# Designing a minibinder for a Rap1a immunity protein domain

The target is a Rap1a immunity protein domain-containing protein from Alphaproteobacteria.

Target sequence: MRKSSLAQIAAITAIAFASSMPTYAASESVKTKEFLTYDYASQEYFIKLTINTATVIATQIRPDMAQCIASWYGDTPAETKKKDAEILATMKRLPETYPSAVLIAILQKHCGKFGK

Starting binder: MDKADKIAVKILLFLKSKGFPVNEDNYHIFRALAKSFGDEITDDKVFKKGLEEAEKNGIKNPEKLYEEFLKKIKKLKKKFDDEDVEKVLKILE

Structure prediction before any mutation:
């Protein structure tokens, strides 16, 4: 079985370098409503960084969780683009939250709670 | 400085050792993940792995780098807690 998280990590590296500054470069996070006003490259960097970091952590302690996250998010540009759009649409319904909280909750809804 | 902050710095070191374009500005993402995984992330596993990978990738004195990142993270304020994740999760159910 391949560890698909490594392939997703490589893809994120390429996309992240197309953006000069990610939205979360500052010392404080922003609310979801403000995050949604930033350019797509910054939103995509955040989404892919969060998902791939969660997968890398889960690979160390919960391999079944890592597999679930990777399978859910997909491994082709078409699959991940569709999932990014679904994530952003969910964020649009939750403007007074933090994007990290929304994205982590989405992953836990699909793959189970990260912690016991 | 709590456990989640220390784990977030260890995640940062580990990702950086793998060549990810990350730095202390990604702190809030790493802390949020550390809080969500909770006790299943142990300091020993993440920290030891990060040190091993950093040395493997040519980073000298990884414990010094860890302490430098820890100092930078101490200046950052947390913005949310795992209670915010749980609230959103209930809404999505």
């Amino acid at each position: 079985m391949r560890k698909s998280s490594l392939a997703q990590i490589a893809a994120i590296t390429a996309i992240a370098f197309a953006s000069s500054m990610p939205t979360y470069a500052a010392s404080e996070s922003v609310k979801t409503k403000e995050f949604l006003t930033y350019d797509y490259a910054s939103q995509e960097y955040f989404i892919k960084l969060t998902i791939n970091t969660a997968t890398v952590i889960a690979t160390q302690i919960r391999p079944d969780m890592a597999q679930c996250i990777a399978s859910w998010y997909g491994d082709t540009p078409a699959e991940t683009k569709k999932k990014d759009a679904e994530i952003l649409a969910t964020m649009k319904r939750l403007p007074e939250t933090y994007p990290s909280a929304v994205l982590i909750a989405i992953l836990q809804k699909h793959c189970g709670k990260f912690g016991k | 400085m709590d456990k989640a902050d220390k784990i977030a710095v260890k995640i940062l070191l580990f990702l950086k050792s793998k060549g990810f374009p990350v730095n202390e500005d990604n702190y809030h993402i790493f802390r949020a993940l550390a809080k969500s995984f909770g006790d299943e992330i142990t300091d020993d596993k993440v920290f030891k792995k990060g040190l091993e990978e950093a040395e493997k990738n040519g980073i000298k004195n990884p414990e010094k780098l860890y302490e430098e990142f820890l100092k930078k993270i101490k200046k950052l304020k947390k913005k949310f807690d795992d209670e915010d994740v749980e609230k959103v999760l209930k809404i999505l159910e």

All structures and binding effects here come from computation, not measurement.

## Step 1: His28Asp/Phe37Ser/Leu92Ile

Is this version a better binder than the starting design, our first incumbent?

Result: No, it is predicted to be poorer. Binder Phe37 nestles against target Ile57, Ala58, Ile61 and Phe114, a hydrophobic patch that small, polar serine only grazes. Binder Asp28 loses histidine's hydrogen bond to the target's Ser27 backbone, while binder Ile92 keeps leucine's partners.

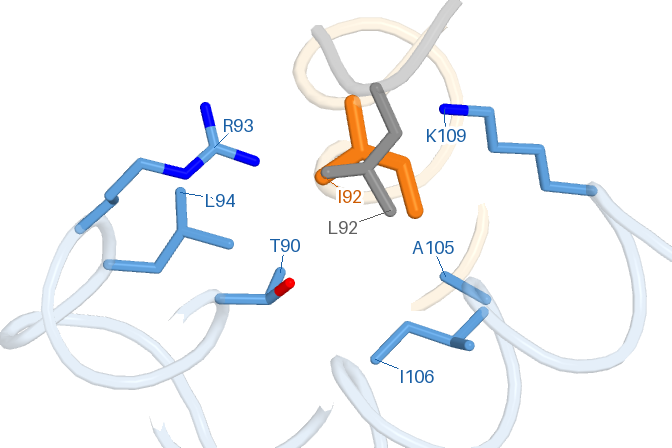
Leu92Ile, old side chain gray and new orange, with target Ala105, Ile106 and Lys109 in blue. Dashes in these pictures mark polar contacts in a single prediction; a bond that most other predictions lack is treated as absent in the text.

## Step 2: Leu15Phe/Asp25Asn/Ser36Lys

How does this variant fare against the incumbent?

Result: It is predicted to fare far worse. The original residues touch target Thr53, Ala25 and Phe114, respectively, and the serine bonds backbone to backbone with target Gly115. Phenylalanine and lysine may be too bulky, but no reliable pose emerges to check this.

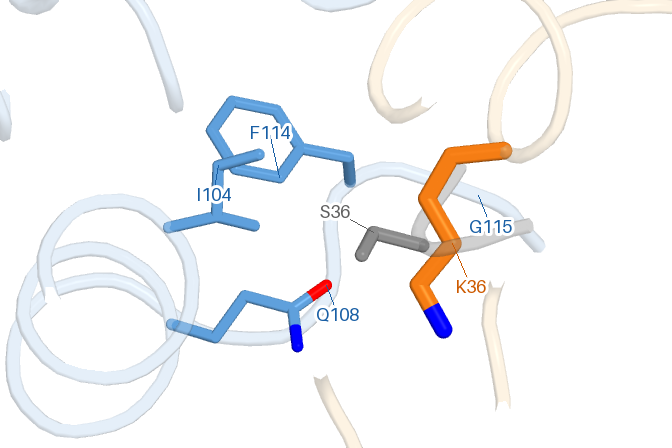
Ser36Lys near target Phe114 and Gly115.

## Step 3: Leu15Met/Val46Leu/Lys49Ala

Would you expect these changes to destabilise the complex?

Result: No, the complex is predicted to be stabilised, and this becomes the incumbent. Flexible binder Met15 keeps leucine's contact with target Thr53 and also reaches Val56, while binder Asn26 gains a hydrogen bond to target Tyr45. The other changes, in helix 3, hardly meet the target, though any of the three could contribute.

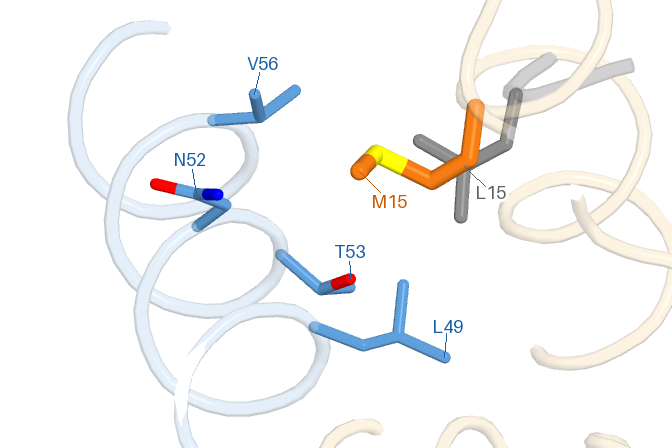
Leu15Met near target Thr53 and Val56.

## Step 4: Phe47Leu/Gly50Ala/Glu53Tyr

Does this version bind better than the incumbent?

Result: No, predicted binding is far poorer. These helix 3 positions have no lasting target contact before or after, yet binder Pro21 loses its backbone hydrogen bond to target Tyr45. Altered packing within the binder may be responsible.

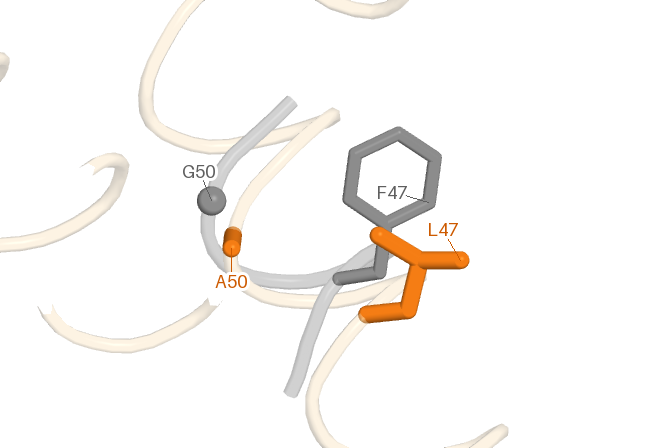
Phe47Leu/Gly50Ala, with no target residue close enough to draw.

## Step 5: Asn23Arg/Asn26Ser/Glu53Tyr

How would you rate this variant beside the incumbent?

Result: It fares worse in the prediction. Binder Asn26, in helix 2, hydrogen-bonds to target Tyr45 and rests on Leu49. Serine, perhaps too short, loses the bond and most of that packing. Binder Arg23 merely brushes target Thr23, and binder Tyr53 stays off the interface.

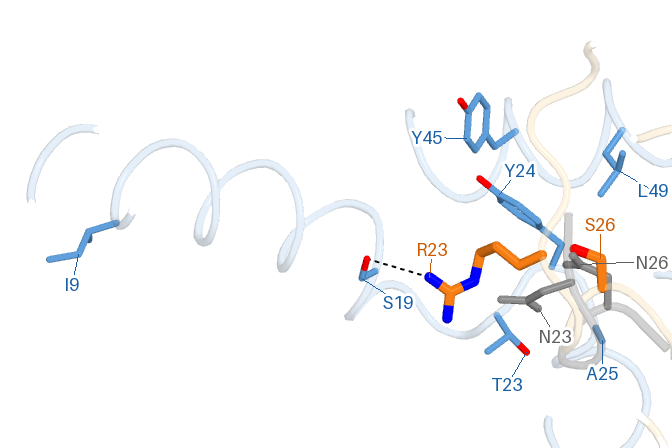
Asn23Arg/Asn26Ser near target Thr23, Tyr45 and Leu49.

## Step 6: Asn23Gln/Glu40Gln/Val85Glu

Will these changes make the complex less stable?

Result: Yes, destabilisation is predicted. Binder Val85, in helix 5, sits against target Ala101, Ile104 and Ala105. Glutamate only skims them, plausibly because charge suits this nonpolar surface poorly. Binder Gln23 gains target Met21, and binder Gln40 trades loop packing for a hydrogen bond to the target's Phe114 backbone.

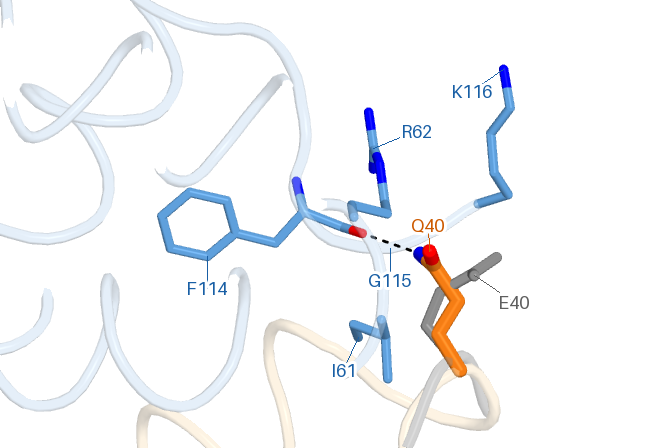
Glu40Gln near target Phe114, Gly115 and Lys116.

## Step 7: Ile73Ala/Lys87Glu

Do we get a better binder from this pair?

Result: No, a poorer one is predicted. Neither position holds the target before or after, although binder Leu89 loses target Gln108. Trimming isoleucine might loosen the binder around helix 4, but the contacts do not settle the cause.

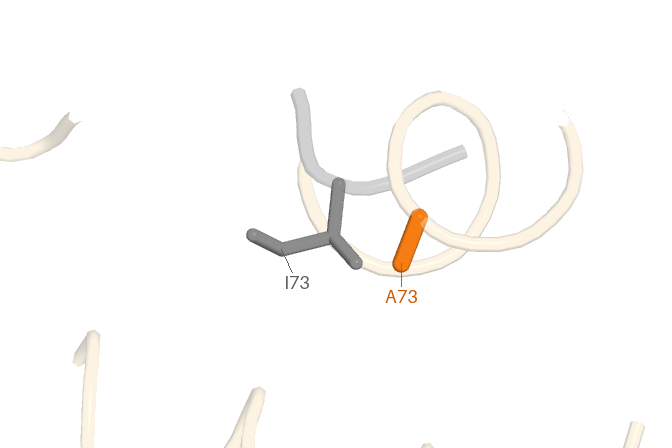
Ile73Ala, with no target residue nearby.

## Step 8: Ile91Asn/Leu92Ser

How does this pair fare against the incumbent?

Result: Far worse, by computation, and without a dependable pose. In the incumbent, binder Ile91 covers target Leu94, and binder Leu92 covers target Ala105 and Ile106. Making both polar probably removes a hydrophobic anchor at the end of helix 5.

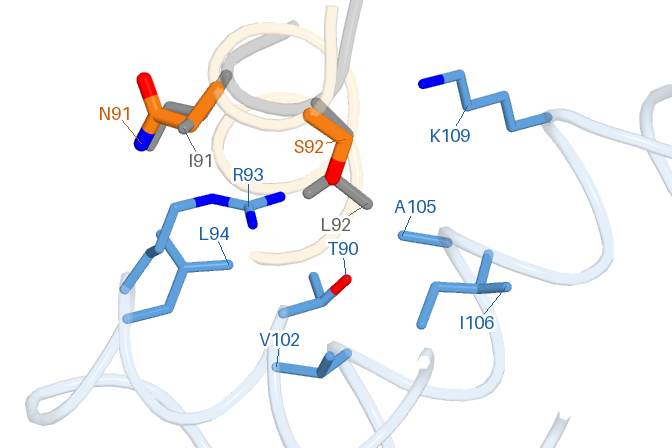
Ile91Asn/Leu92Ser near target Leu94, Ala105 and Ile106.

## Step 9: Phe20Ala/Ile29Met/Phe30Ile

Should we expect the complex to be destabilised?

Result: Yes, the modelled complex is less stable. Binder Met29 reaches further across the target than isoleucine does, but binder Ala20 loses target Asn52, and binder Ile30 gives up packing against target Leu49 and Thr53. Methionine's reach apparently cannot offset the missing rings.

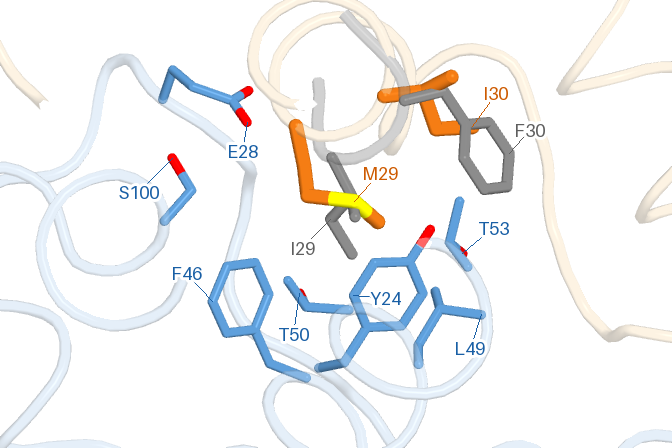
Ile29Met/Phe30Ile near target Phe46, Leu49 and Thr53.

## Step 10: Glu24Asp/Phe37Tyr

Is this version a better binder than the incumbent?

Result: No, it is predicted to be far poorer, with no trustworthy pose. Binder Glu24 has no regular target partner, so suspicion falls on position 37. The hydrophobic patch around target Ile61 and Phe114 may offer tyrosine's hydroxyl neither room nor a hydrogen bond.

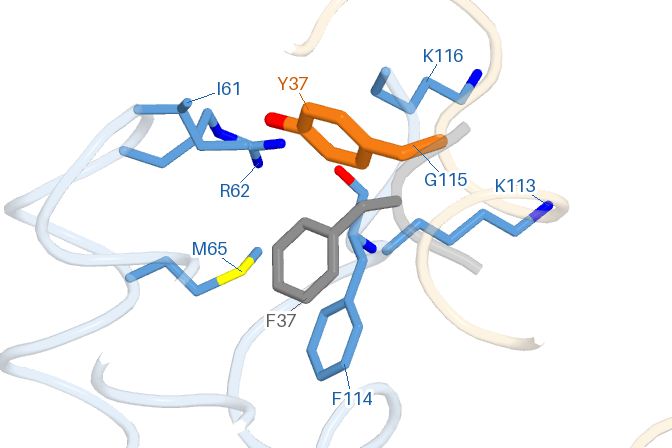
Phe37Tyr, laid onto the earlier design's pose, near target Ile61 and Phe114.

## Step 11: Lys3Glu/His28Phe/Phe37Leu

How does this variant compare?

Result: It is predicted to fare far worse. The pose shifts, and of phenylalanine's partners binder Leu37 retains only target Ile61, suggesting that shape matters alongside hydrophobicity. Binder Phe28 loses histidine's contact with target Tyr24, while position 3 remains off the interface.

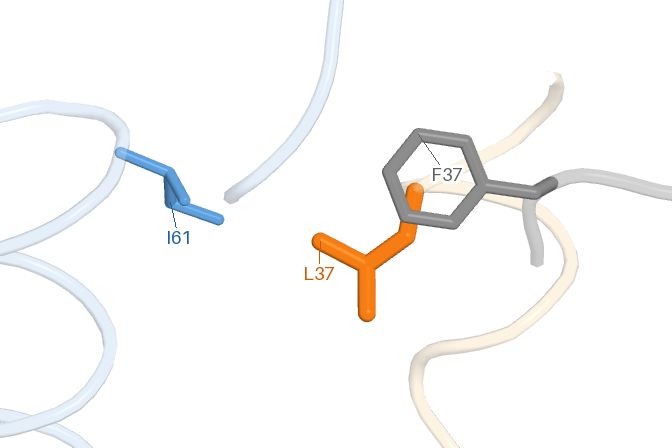
Phe37Leu beside target Ile61, with the old binder laid onto the new pose.

## Step 12: Phe14Leu/Asn23Arg

Would you expect this pair to destabilise the complex?

Result: No, stabilisation is predicted, and both changes join the incumbent. Binder Leu14 keeps target Val56 but releases Gln60. Binder Arg23 lightly reaches target Met21, Ala26 and Tyr45, where asparagine has no stable contact, and binder Leu89 regains target Lys113. Arginine also appears in step 5's poorer variant, so it guarantees no gain.

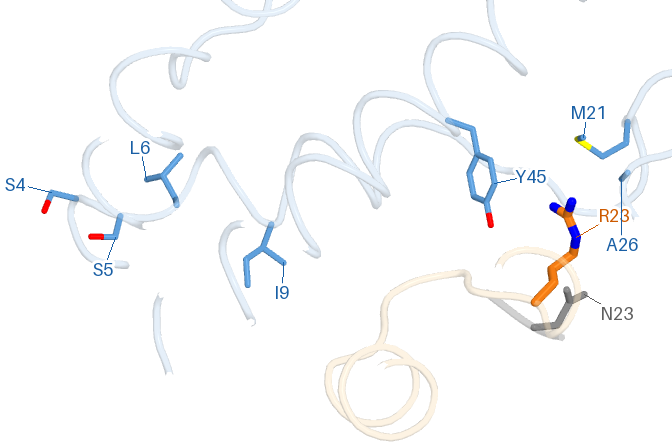
Asn23Arg near target Met21, Ala26 and Tyr45.

## Step 13: Arg23Lys/Asp81Glu

Does this version bind better than the incumbent?

Result: No, they are predicted to be on par, so the incumbent stays. Both loop changes preserve charge. Binder Lys23 just brushes target Ala25, and binder Glu81 keeps aspartate's hydrogen bond and packing with target Tyr98.

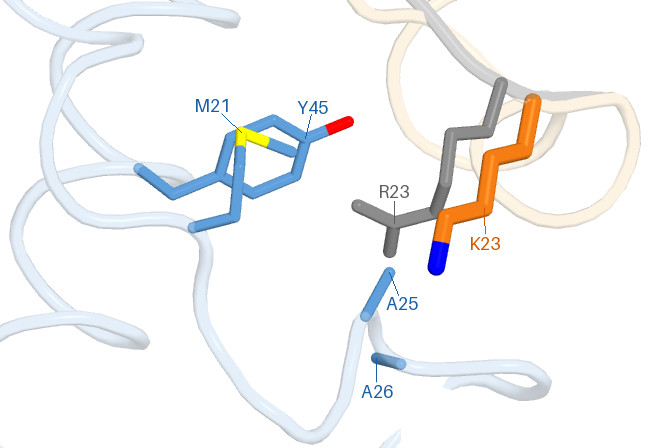
Arg23Lys near target Met21, Ala25 and Tyr45.

## Step 14: Leu13Tyr/Glu24Ala/Tyr66Phe

How do you think this variant fares?

Result: Worse than the incumbent, the prediction says. None of these positions engages the target in either design, and binder Phe37 even gains target Met65. The contacts leave this outcome unexplained.

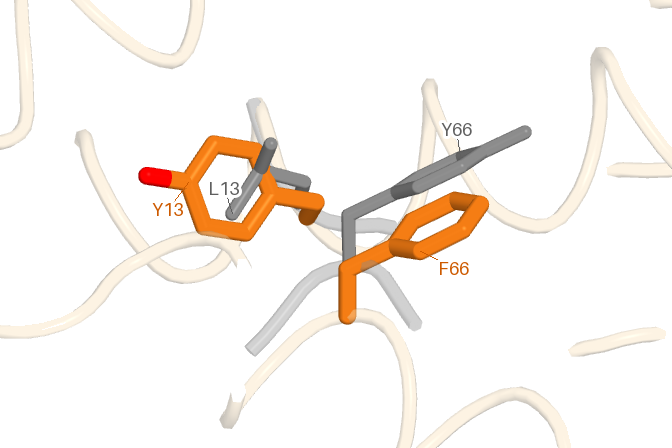
Leu13Tyr/Tyr66Phe, with no target residue in drawing range.

## Step 15: Asn26Phe/Ile41Leu/Val85Ile

Do these changes destabilise the complex?

Result: Yes, computed stability falls. Binder Leu41 adds target Ile61, and binder Ile85 keeps valine's partners. Binder Phe26 lies against target Tyr45 but cannot make asparagine's hydrogen bond, and binder Glu83 loses its bond to target Ser100. The polar losses may outweigh the added packing.

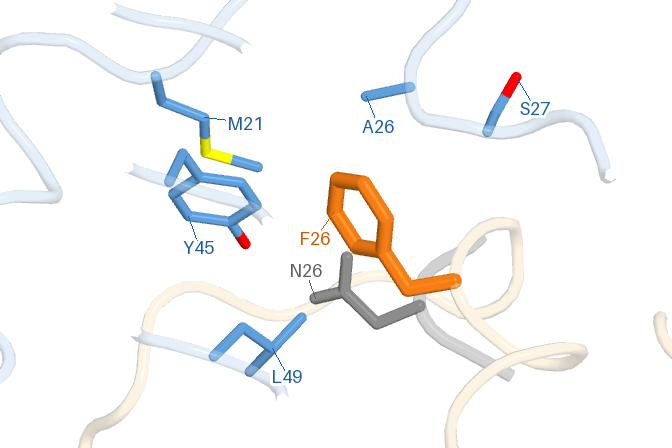
Asn26Phe near target Met21, Tyr45 and Leu49.

## Step 16: His28Phe/Ile29Val/Val88Ile

Is this version the better binder?

Result: No, predicted binding is about equal, and the incumbent remains. Binder Val29 still meets target Phe46 and Thr50, and binder Ile88 still meets target Thr97, Ala101, Val102 and Ala105. Binder Phe28 exchanges histidine's glancing contacts for target Glu28. Its acceptance here points toward Phe37Leu as the trouble in step 11.

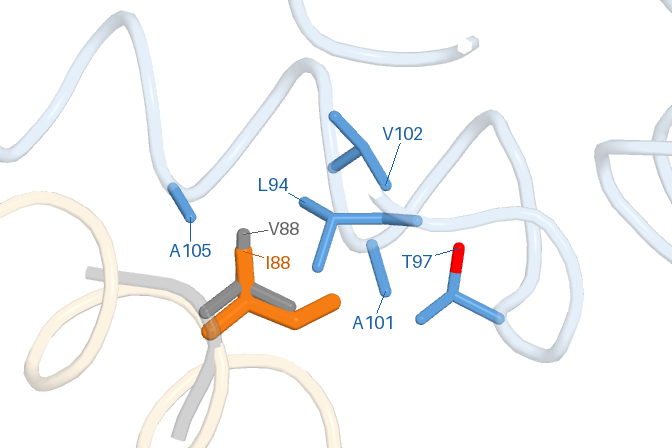
Val88Ile near target Thr97, Val102 and Ala105.

## Step 17: Ile11Leu/Leu89Ile

How does this exchange of isomers fare?

Result: It is predicted to fare worse. Binder position 11 keeps target Ile57. Binder Leu89, however, spans target Ala105, Gln108, Lys109 and Lys113, whereas isoleucine holds only Ala105. Branching nearer the backbone probably costs it that reach.

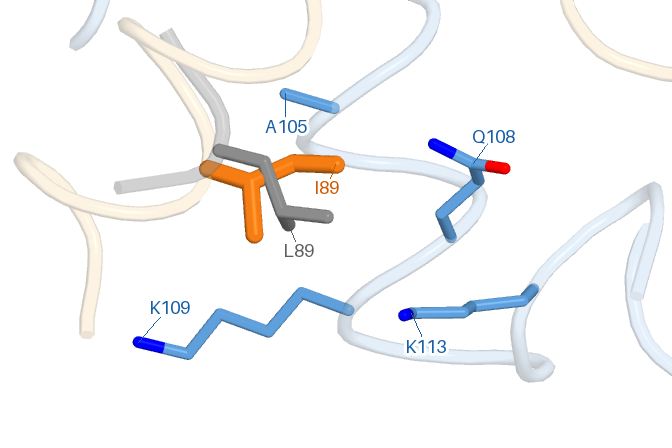
Leu89Ile near target Ala105, Gln108, Lys109 and Lys113.

## Step 18: Glu63Lys/Phe69Leu/Lys87Glu

Would you expect a less stable complex from these changes?

Result: No, a more stable one is predicted, and it becomes the incumbent. These positions in helices 4 and 5 have no persistent target contact before or after, so the effect may work through internal packing or charge. Lys87Glu also appears in step 7's poorer variant, and no single change can take the credit.

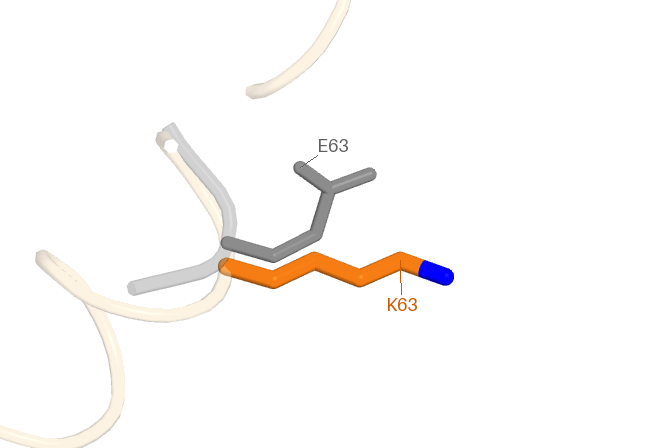
Glu63Lys, with no target residue nearby.

## Step 19: Phe30His/Ala32Met/Leu92Gln

Does this version bind better than the incumbent?

Result: No, its predicted binding is poorer. Binder Met32 gains target Ser100 and Ala101, but binder His30 only grazes target Thr53, and binder Gln92 leaves target Ala105 and Ile106 for Thr90. As in step 8, polar side chains seem poor substitutes for hydrophobic packing.

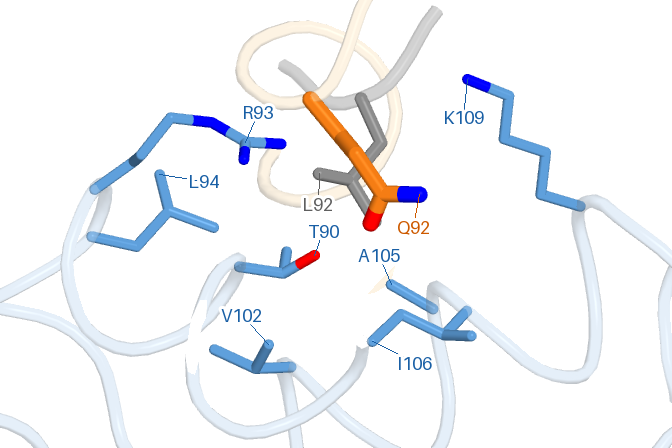
Leu92Gln near target Thr90, Ala105 and Ile106.

## The changes carried forward

The overall best design comes from step 18 and combines Leu15Met/Val46Leu/Lys49Ala, Phe14Leu/Asn23Arg and Glu63Lys/Phe69Leu/Lys87Glu. It is predicted to bind far better than the start, with a confidently modelled interface.

Final binder: MDKADKIAVKILLLMKSKGFPVREDNYHIFRALAKSFGDEITDDKLFKAGLEEAEKNGIKNPKKLYEELLKKIKKLKKKFDDEDVEEVLKILE

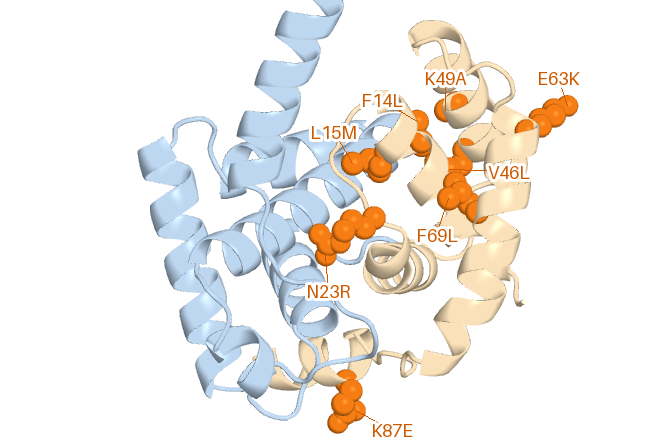
The final complex, target pale blue and binder pale orange, with side chains that differ from the start as orange spheres.

So what does this target want? The predictions favor well-fitted hydrophobic side chains on binder helices 2 and 5. In helix 2, Phe37 fills the patch around target Ile57, Ile61 and Phe114, while binder Ile29, Phe30 and Leu33 follow the target helix from Phe46 to Ile57. In helix 5, Val85, Val88, Leu89 and Leu92 surround target Ala105. Binder Leu14 and Met15 add cover for target Val56.

Around this packing, the predictions favor keeping hydrogen bonds from binder Asn26 to target Tyr45 and from an acidic residue at binder position 81 to target Tyr98. Conservative changes appear tolerated at binder positions 23, 29, 81 and 88.

Because the changes come in groups, the cautions are inferences: avoid replacing binder Phe37 or Asn26, putting polar side chains at 30, 85 or 92, or moving the branch at 89. Positions away from the interface also deserve care, since changing them shifts predicted binding in both directions.